# Side-chain substitutions in a minibinder against Tautonia IacP

Target, the putative acyl carrier protein IacP from Tautonia (possibly a single domain): MSDQDLLSSVSGAIRSCSEVARDLAIDPHSRLVEDLSLDSLDLVAVMMHLQDEHAIELDLDAVPGFEVVSDLMTELARQVRPRAA

Starting design, a 92-residue minibinder: SKSEKEEFRQELERALEFLMAFLANADNEEDRVIYTAEIEFLRGVLEGEDAEEVIEEVIEEVAEELPDMSDEEINRLFDKLLEIAEEVEAAQ

Predicted structure:
């Protein structure tokens, strides 16, 4: 997936899971809590939305470190890529 | 159906895993209180407790522990938990 595809997917999930963020500008440096006002249930919903959309599992060890949109994009990109053993 | 009920239960268990990861890494009291309330709600639902009773209980706890939390924030949390409870009922 390109960076534009990753951003489109993550921003789409955020807008579908948060009424507050629905009309906000979203870019890779947008802060999830401070700029987009996502609370814990919003973030869980976004992550579950991405897991369902792409048929993947996000890494629970990475989840607490998500602070900006690009953190989600990076983790999504890692999980959708085929990985050699 | 049984397949839909089991799939929905697995979604709640996944949501619980995310919240527990948030709680383990929380660095302030407000977050710890909120994550704990959300975890208690999901556990109560997974155990078959009456979802609306669990919501009222956890919301009262949050309001007591975070007296500076606005009514709007409390109502928003309440509404989000209620949406989950309605999904649980629909999956049954």
């Amino acid at each position: 997936m390109s960076d534009q595809d990753l951003l489109s997917s993550v921003s789409g999930a955020i807008r579908s899971c948060s009424e507050v963020a629905r009309d906000l500008a979203i870019d890779p440096h947008s802060r999830l809590v401070e700029d987009l006002s996502l609370d814990s249930l919003d973030l869980v919903a976004v992550m579950m939305h991405l897991q369902d959309e792409h048929a993947i599992e996000l890494d629970l060890d990475a989840v607490p470190g998500f602070e900006v949109v690009s953190d989600l994009m990076t983790e999504l990109a890692r999980q959708v890529r085929p990985r050699a053993a | 159906s049984k397949s839909e009920k089991e799939e929905f239960r697995q979604e709640l268990e996944r949501a619980l895993e995310f919240l527990m990861a948030f709680l383990a890494n929380a660095d302030n009291e407000e977050d710890r209180v909120i994550y704990t309330a959300e975890i208690e709600f999901l556990r109560g639902v997974l155990e078959g407790e009456d979802a609306e009773e669990v919501i009222e209980e956890v919301i009262e706890e949050v309001a007591e522990e975070l007296p500076d939390m606005s009514d709007e924030e409390i109502n928003r949390l309440f509404d989000k938990l209620l949406e989950i409870a309605e999904e649980v009922e629909a999956a049954q």

The target site was largely helical. Its hydrophobic residues L41, L43, V44, M47, M48, L60, V63 and P64 were accompanied by polar S40 and Q51 and acidic D39, D42 and D52. The binder met it with helices 1, 2 and 4.

All structures and binding effects described here were computed, and none was measured. Each mutant was made from the baseline, the best design up to that point, and compared with it.

## 1. F18L and L81F

Binder F18, in helix 1, lay against target V44, M47, M48, Q51, L60 and V63, while L81, in helix 4, only grazed target L41. Predicted binding of the double mutant was greatly weakened relative to the baseline.

L18 no longer reached M48 or Q51, binder E17 lost target L60, and F81 settled against L41. Leucine probably covered too little of the patch, although the two substitutions were not separated.

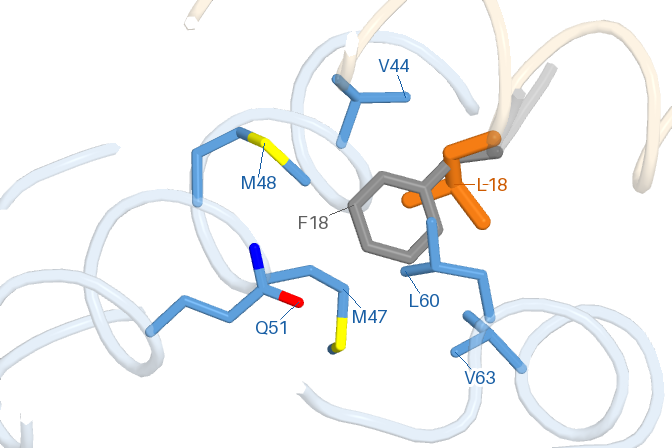
F18L beside target V44, M47, M48, Q51, L60 and V63, with the old side chain gray, the new one orange and target residues blue. These views use one predicted model apiece and draw its polar contacts as dashes; only those that persist from model to model count as bonds in the text.

## 2. E17G

Binder E17, in helix 1, rested on target L60. The modelled interaction was essentially unaffected by glycine, and the baseline was retained.

G17 hardly reached L60, and binder R14 lost its hydrogen bond to target Q51. Neither contact appeared to contribute much.

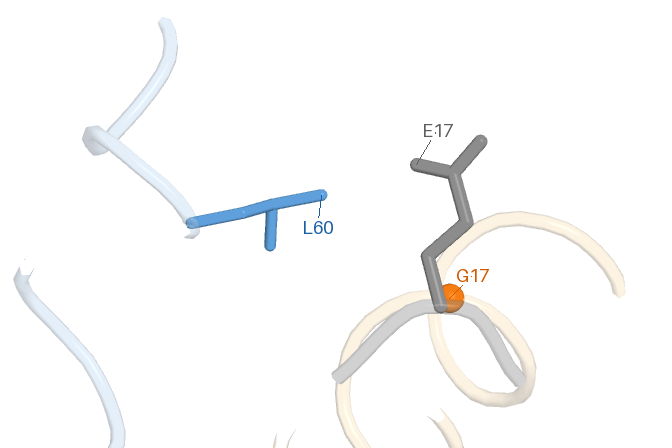
E17G near target L60.

## 3. F18T

Threonine replaced the binder ring that spanned the target from V44 to V63. Predicted binding strength was far lower than for the baseline.

T18 touched only V44. Binder E17 left target L60, and R14 exchanged its hydrogen bond to target Q51 for a salt bridge with D52. A short, partly polar side chain presumably left most of the hydrophobic patch uncovered.

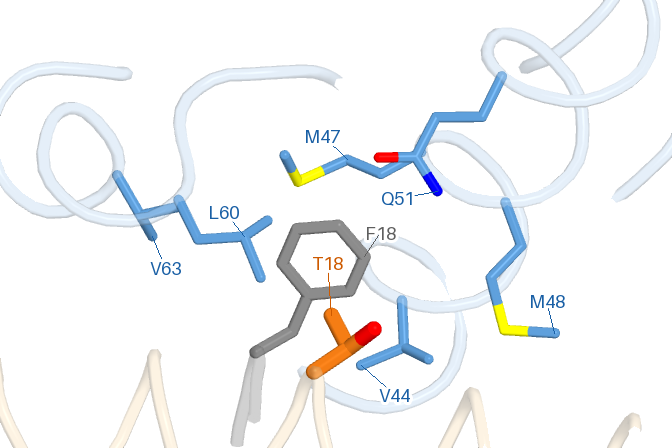
F18T with target V44, M47, M48, Q51, L60 and V63.

## 4. F22H

Binder F22, one helical turn beyond F18, contacted target S40, L43, M47 and V63. With histidine there, predicted engagement with the target faded sharply.

The mutant could not be placed reliably on the target, so its contacts were unknown. The polar imidazole ring may have been poorly suited to these mostly nonpolar neighbours.

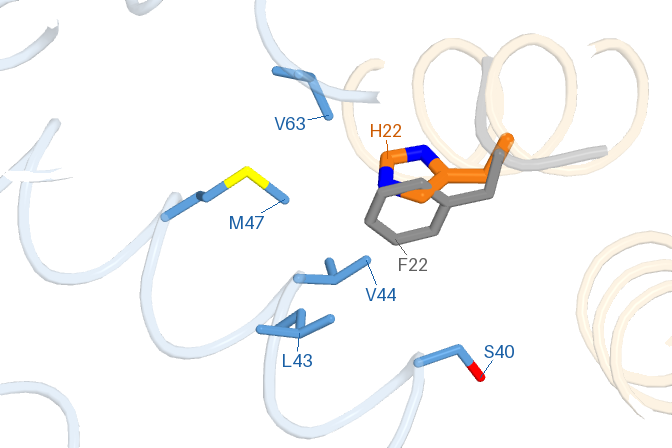
F22H, laid onto the earlier design's pose, with target S40, L43, V44, M47 and V63.

## 5. L19N

Binder L19, in helix 1, sat against target V44. The L19N mutant was predicted to bind more weakly than the baseline.

N19 made only marginal contact with V44. Binder E11 lost target M48, and both F22 and E38 lost target S40. New contacts from binder F18, I34 and R76 to target L58, L41 and D39, respectively, did not compensate. Placing an amide beside a valine probably removed useful hydrophobic contact and shifted the fit.

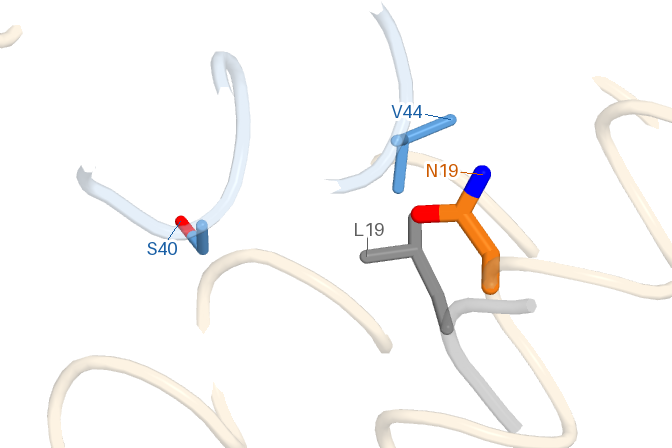
L19N beside target S40 and V44.

## 6. F22S

Serine replaced the binder phenylalanine that lay against target S40, L43, M47 and V63. The computed interaction suffered severely.

As with histidine, no dependable binding arrangement emerged. Both results suggested that this position needed a substantial nonpolar surface.

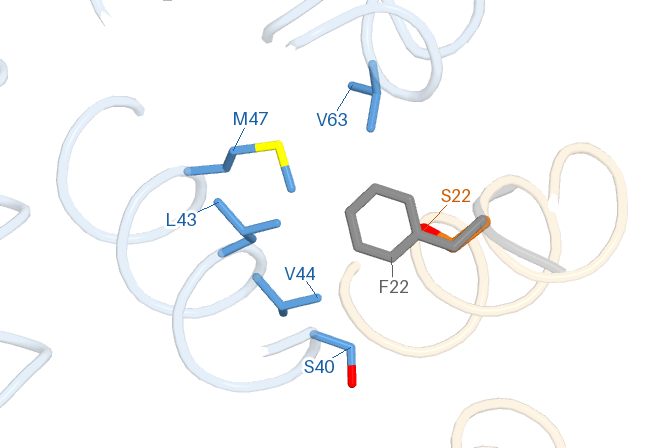
F22S, superimposed on the earlier design's pose, with target S40, L43, V44, M47 and V63.

## 7. E17K and F18A

Binder E17 touched target L60, and the adjacent F18 covered the patch around target M47. Binding strength for the double mutant was predicted to fall far below the baseline.

K17 still met L60, but A18 retained only V44, and binder R14 moved from target Q51 to a salt bridge with D52. Loss of the ring was the likelier cause, since position 17 had tolerated glycine whereas F18T alone had been damaging.

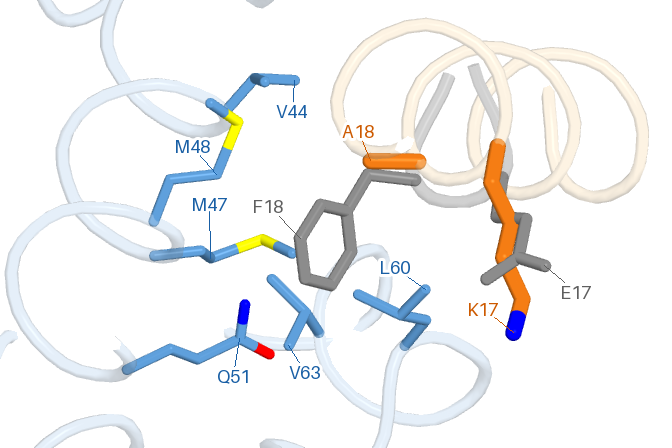
F18A and E17K with target V44, M47, M48, Q51, L60 and V63.

## 8. Y35G and R76K

Binder Y35, in helix 2, leaned on target S40, while R76, in helix 4, had no persistent target contact. The mutant's modelled engagement with the target declined.

Neither new residue held a contact. Binder F22 also lost S40, and L19 gained target L41. Glycine may have both removed packing and loosened helix 2, but its effect was not isolated from that of R76K.

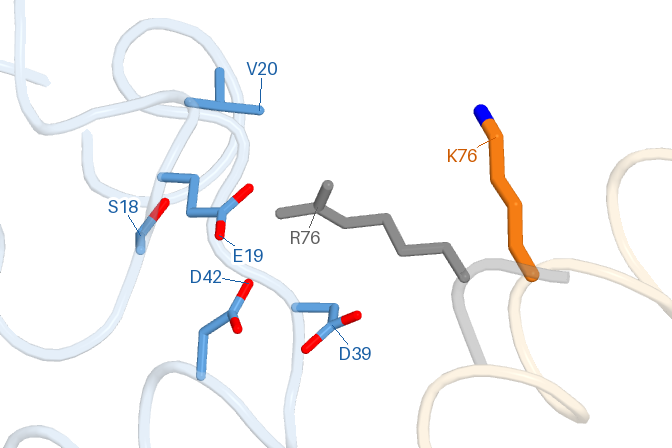
R76K with target S18, E19, V20, D39 and D42.

## 9. F22Y and I34H

Binder F22 contacted target S40, L43, M47 and V63, and I34, in helix 2, just brushed S40. Predicted binding was about unchanged, and neither substitution was carried forward.

Y22 kept L43, M47 and V63 and reached target P64 in place of S40, while H34 remained peripheral. Tyrosine preserves the benzene ring, which probably explained why it was tolerated where histidine and serine were not.

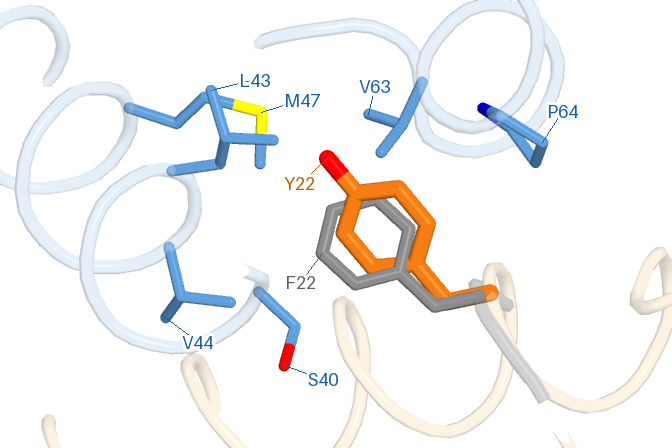
F22Y among target S40, L43, V44, M47, V63 and P64.

## 10. F18S and K80R

Binder F18 covered the target's hydrophobic patch. K80, in helix 4, formed salt bridges with target D39 and D42 and lay along L41. The predicted interaction suffered when both were replaced.

R80 preserved the lysine's contacts, but S18 touched only V44. Binder N25 gained a hydrogen bond to target D61, R14 switched from target Q51 to D52, and E17 lost target L60. Binder E11 also no longer sat near the like-charged D52. The missing ring probably drove the decline, and the new polar contacts may have made it milder than with threonine or alanine.

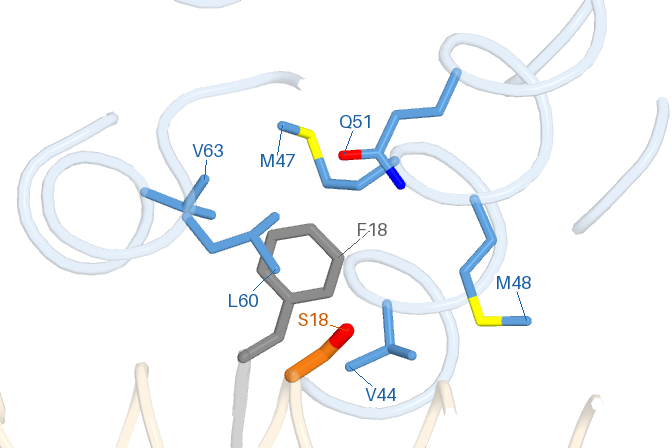
F18S with target V44, M47, M48, Q51, L60 and V63.

## 11. K80R

Binder K80, which paired with target D39 and D42 and touched L41, was now replaced alone. Computed binding strength was roughly level with the baseline, which was kept.

Arginine, also long and positively charged, maintained these contacts. Binder R14 again traded target Q51 for D52, and E17 lost target L60. This neutral result pointed to F18S as the source of the preceding decline.

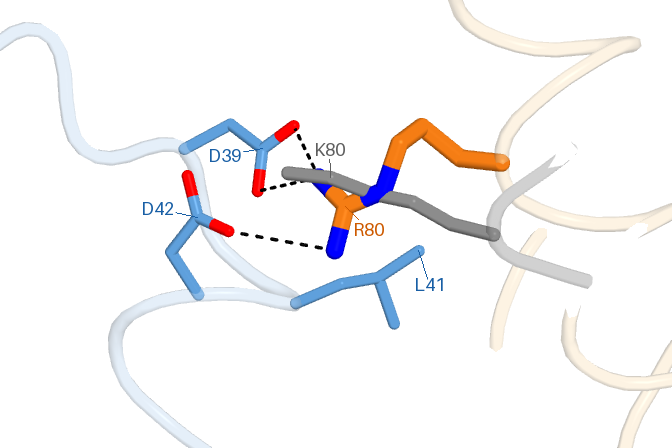
K80R beside target D39, L41 and D42.

## 12. N25G

Binder N25, in helix 1, rested against target P64. With glycine, predicted engagement intensified, and N25G became the new baseline.

G25 scarcely touched P64, but binder A21 now met target V63. Binder R14 bridged to target D52 instead of bonding to Q51, E11 was no longer close to D52, and F22 lost target S40. Removing the side chain may have let helix 1 settle closer to V63. The R14 salt bridge was unlikely to be the whole explanation, having also appeared in mutants that did not improve.

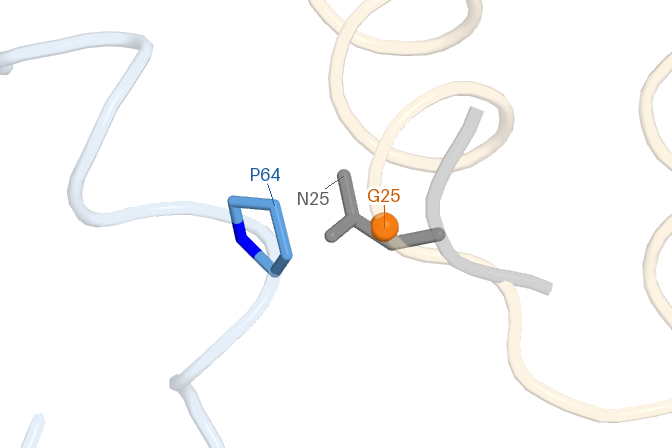
N25G next to target P64.

## 13. E11A and A15W

In binder helix 1, E11 lay against target M48, and A15 was only just in touch with V44 and M48. Predicted binding of the double mutant was weakened relative to the N25G baseline.

W15 contacted target L41, V44, A45 and M48, but A11 nearly lost M48, and the salt bridge from binder R14 to target D52 disappeared. The bulky indole may have disturbed the fit, or the glutamate may have been missed. The added hydrophobic contact did not yield a net gain.

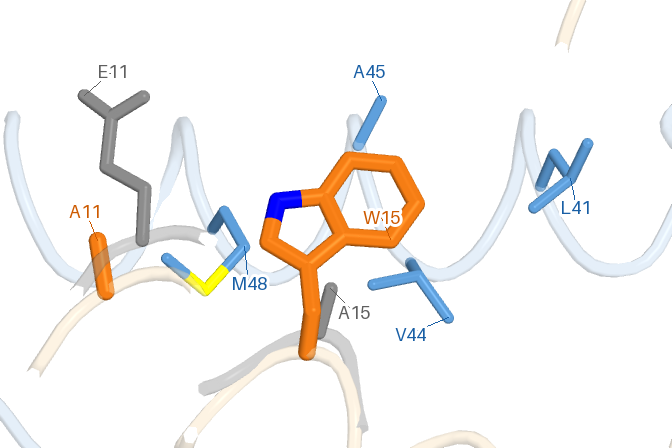
A15W and E11A with target L41, V44, A45 and M48.

## 14. E11D and E17K

Binder E11 contacted target M48, and in this baseline E17 only skimmed target L60. The modelled interaction was largely unaffected, so the substitutions were not adopted.

D11 kept M48, and K17 stayed at the margin of L60. Tolerance of a charge reversal was consistent with a minor role for position 17.

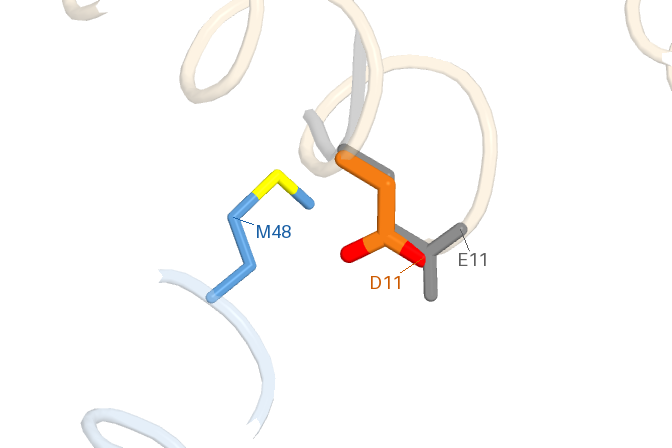
E11D beside target M48.

## 15. A24K

Binder A24, in helix 1, made no lasting contact with the target. Expected binding strength for A24K was about equal to the baseline, which stayed in place.

K24 came only into glancing contact with target D61. The charges were complementary, but no salt bridge formed, probably leaving little to gain.

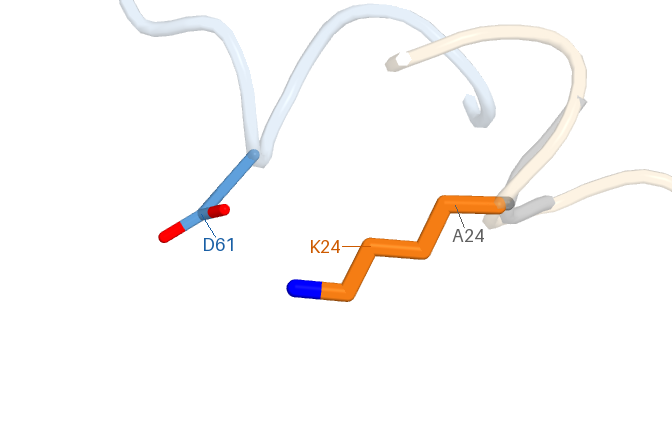
A24K near target D61.

## 16. F8V and F22M

Binder F8, in helix 1, had no stable target contact, while F22 now lay against target L43, V44, M47 and V63. The mutant's predicted engagement strengthened, and both substitutions joined N25G in the baseline.

V8 likewise stayed off the target, and M22 touched just S40 and V63, so the contacts did not explain the gain. Flexible, hydrophobic methionine may have fitted more comfortably, or V8 may have acted through the binder's own fold. Neither was tested alone.

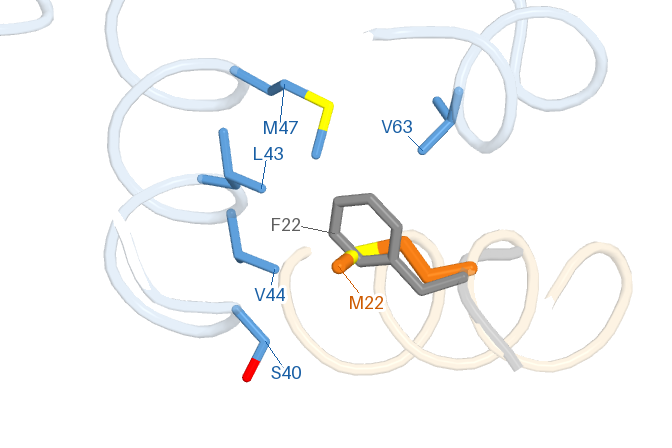
F22M with target S40, L43, V44, M47 and V63.

## 17. F18I and K80Y

Binder F18 still spanned the hydrophobic patch, and K80 lay against target D39 and L41 while forming salt bridges with D39 and D42. Predicted binding was greatly weakened relative to the baseline.

I18 reached only M47 and M48, Y80 kept only L41, and binder M22 lost target V63. Binder A15 gained target M48 and R76 paired with target D39, without making up the deficit. Reduced coverage and loss of the positive charge could both have contributed.

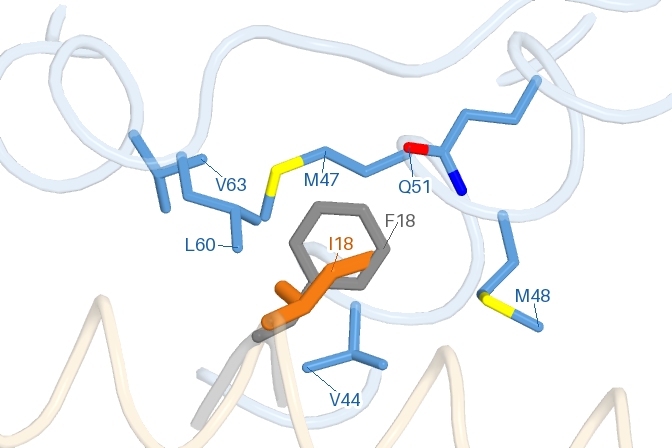
F18I with target V44, M47, M48, Q51, L60 and V63.

## 18. Y35F

Binder Y35 rested on target S40. The computed interaction was practically unaffected by phenylalanine, and tyrosine was retained.

F35 made the same contact, suggesting that the ring supplied it and the hydroxyl was dispensable.

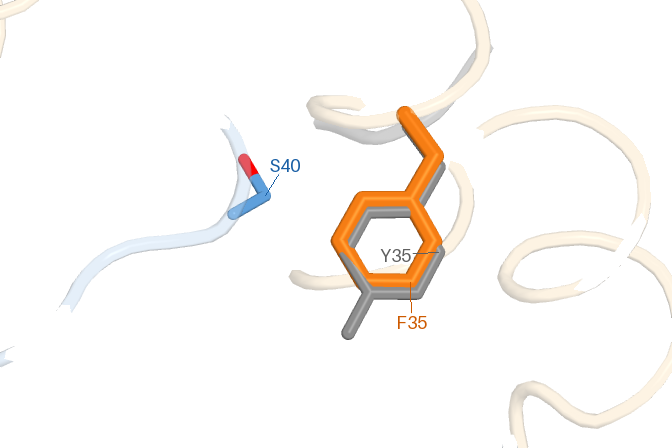
Y35F beside target S40.

## 19. F18W

Tryptophan replaced binder F18, which contacted target V44, M47, M48, Q51, L60 and V63. Predicted binding strength was far lower than for the baseline.

W18 kept all those neighbours and added target L58, so lost contacts could not account for the result. The larger ring may have crowded the patch or poorly buried its polar NH. Together with the smaller replacements, this suggested a requirement for phenylalanine's particular size and shape.

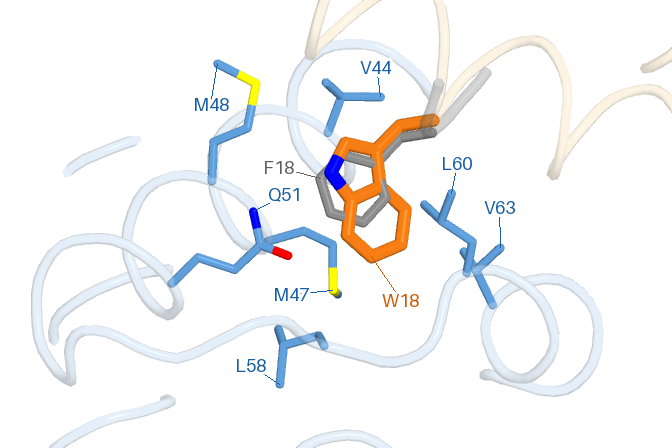
F18W among target V44, M47, M48, Q51, L58, L60 and V63.

## The resulting design and the target's preferences

The best design was mutant 16, carrying F8V, F22M and N25G. It was predicted to bind better than the starting design, and its interface was modelled with confidence.

Final sequence: SKSEKEEVRQELERALEFLMAMLAGADNEEDRVIYTAEIEFLRGVLEGEDAEEVIEEVIEEVAEELPDMSDEEINRLFDKLLEIAEEVEAAQ

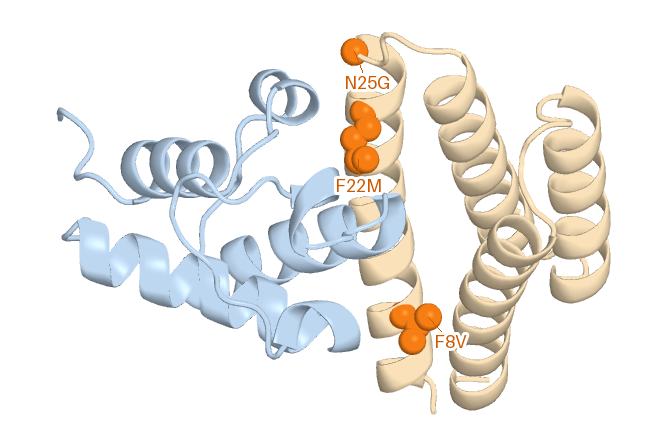
The whole final complex, with the target pale blue, the binder pale orange and side chains that differ from the start as orange spheres.

Above all, the predictions favored phenylalanine at binder position 18, covering target V44, M47, M48, Q51, L60 and V63. Every mutant that replaced it fared worse, whether the new residue was smaller or larger. Position 22 called for a sizeable, mostly hydrophobic side chain near target V63: phenylalanine served, as did tyrosine and methionine in double mutants. Leucine was preferred to asparagine at position 19, against target V44, and glycine to asparagine at position 25, where the change brought binder A21 against V63.

Around target D39 to D42, the models supported keeping lysine or arginine at binder position 80 and an aromatic ring at 35, although each was removed only alongside another substitution. The final design also retained the hydrogen bond from binder E38 to target S40 and placed binder I84 against target L41. Binder positions 17 and 24 were tolerant but offered no gain.

The predictions argued against small or strongly polar residues at binder positions 18, 19 and 22, and against adding bulk merely to make more contact. They favored a closely fitted hydrophobic face on helix 1, with positive side chains at 14 and 80 meeting the target's aspartates on either side.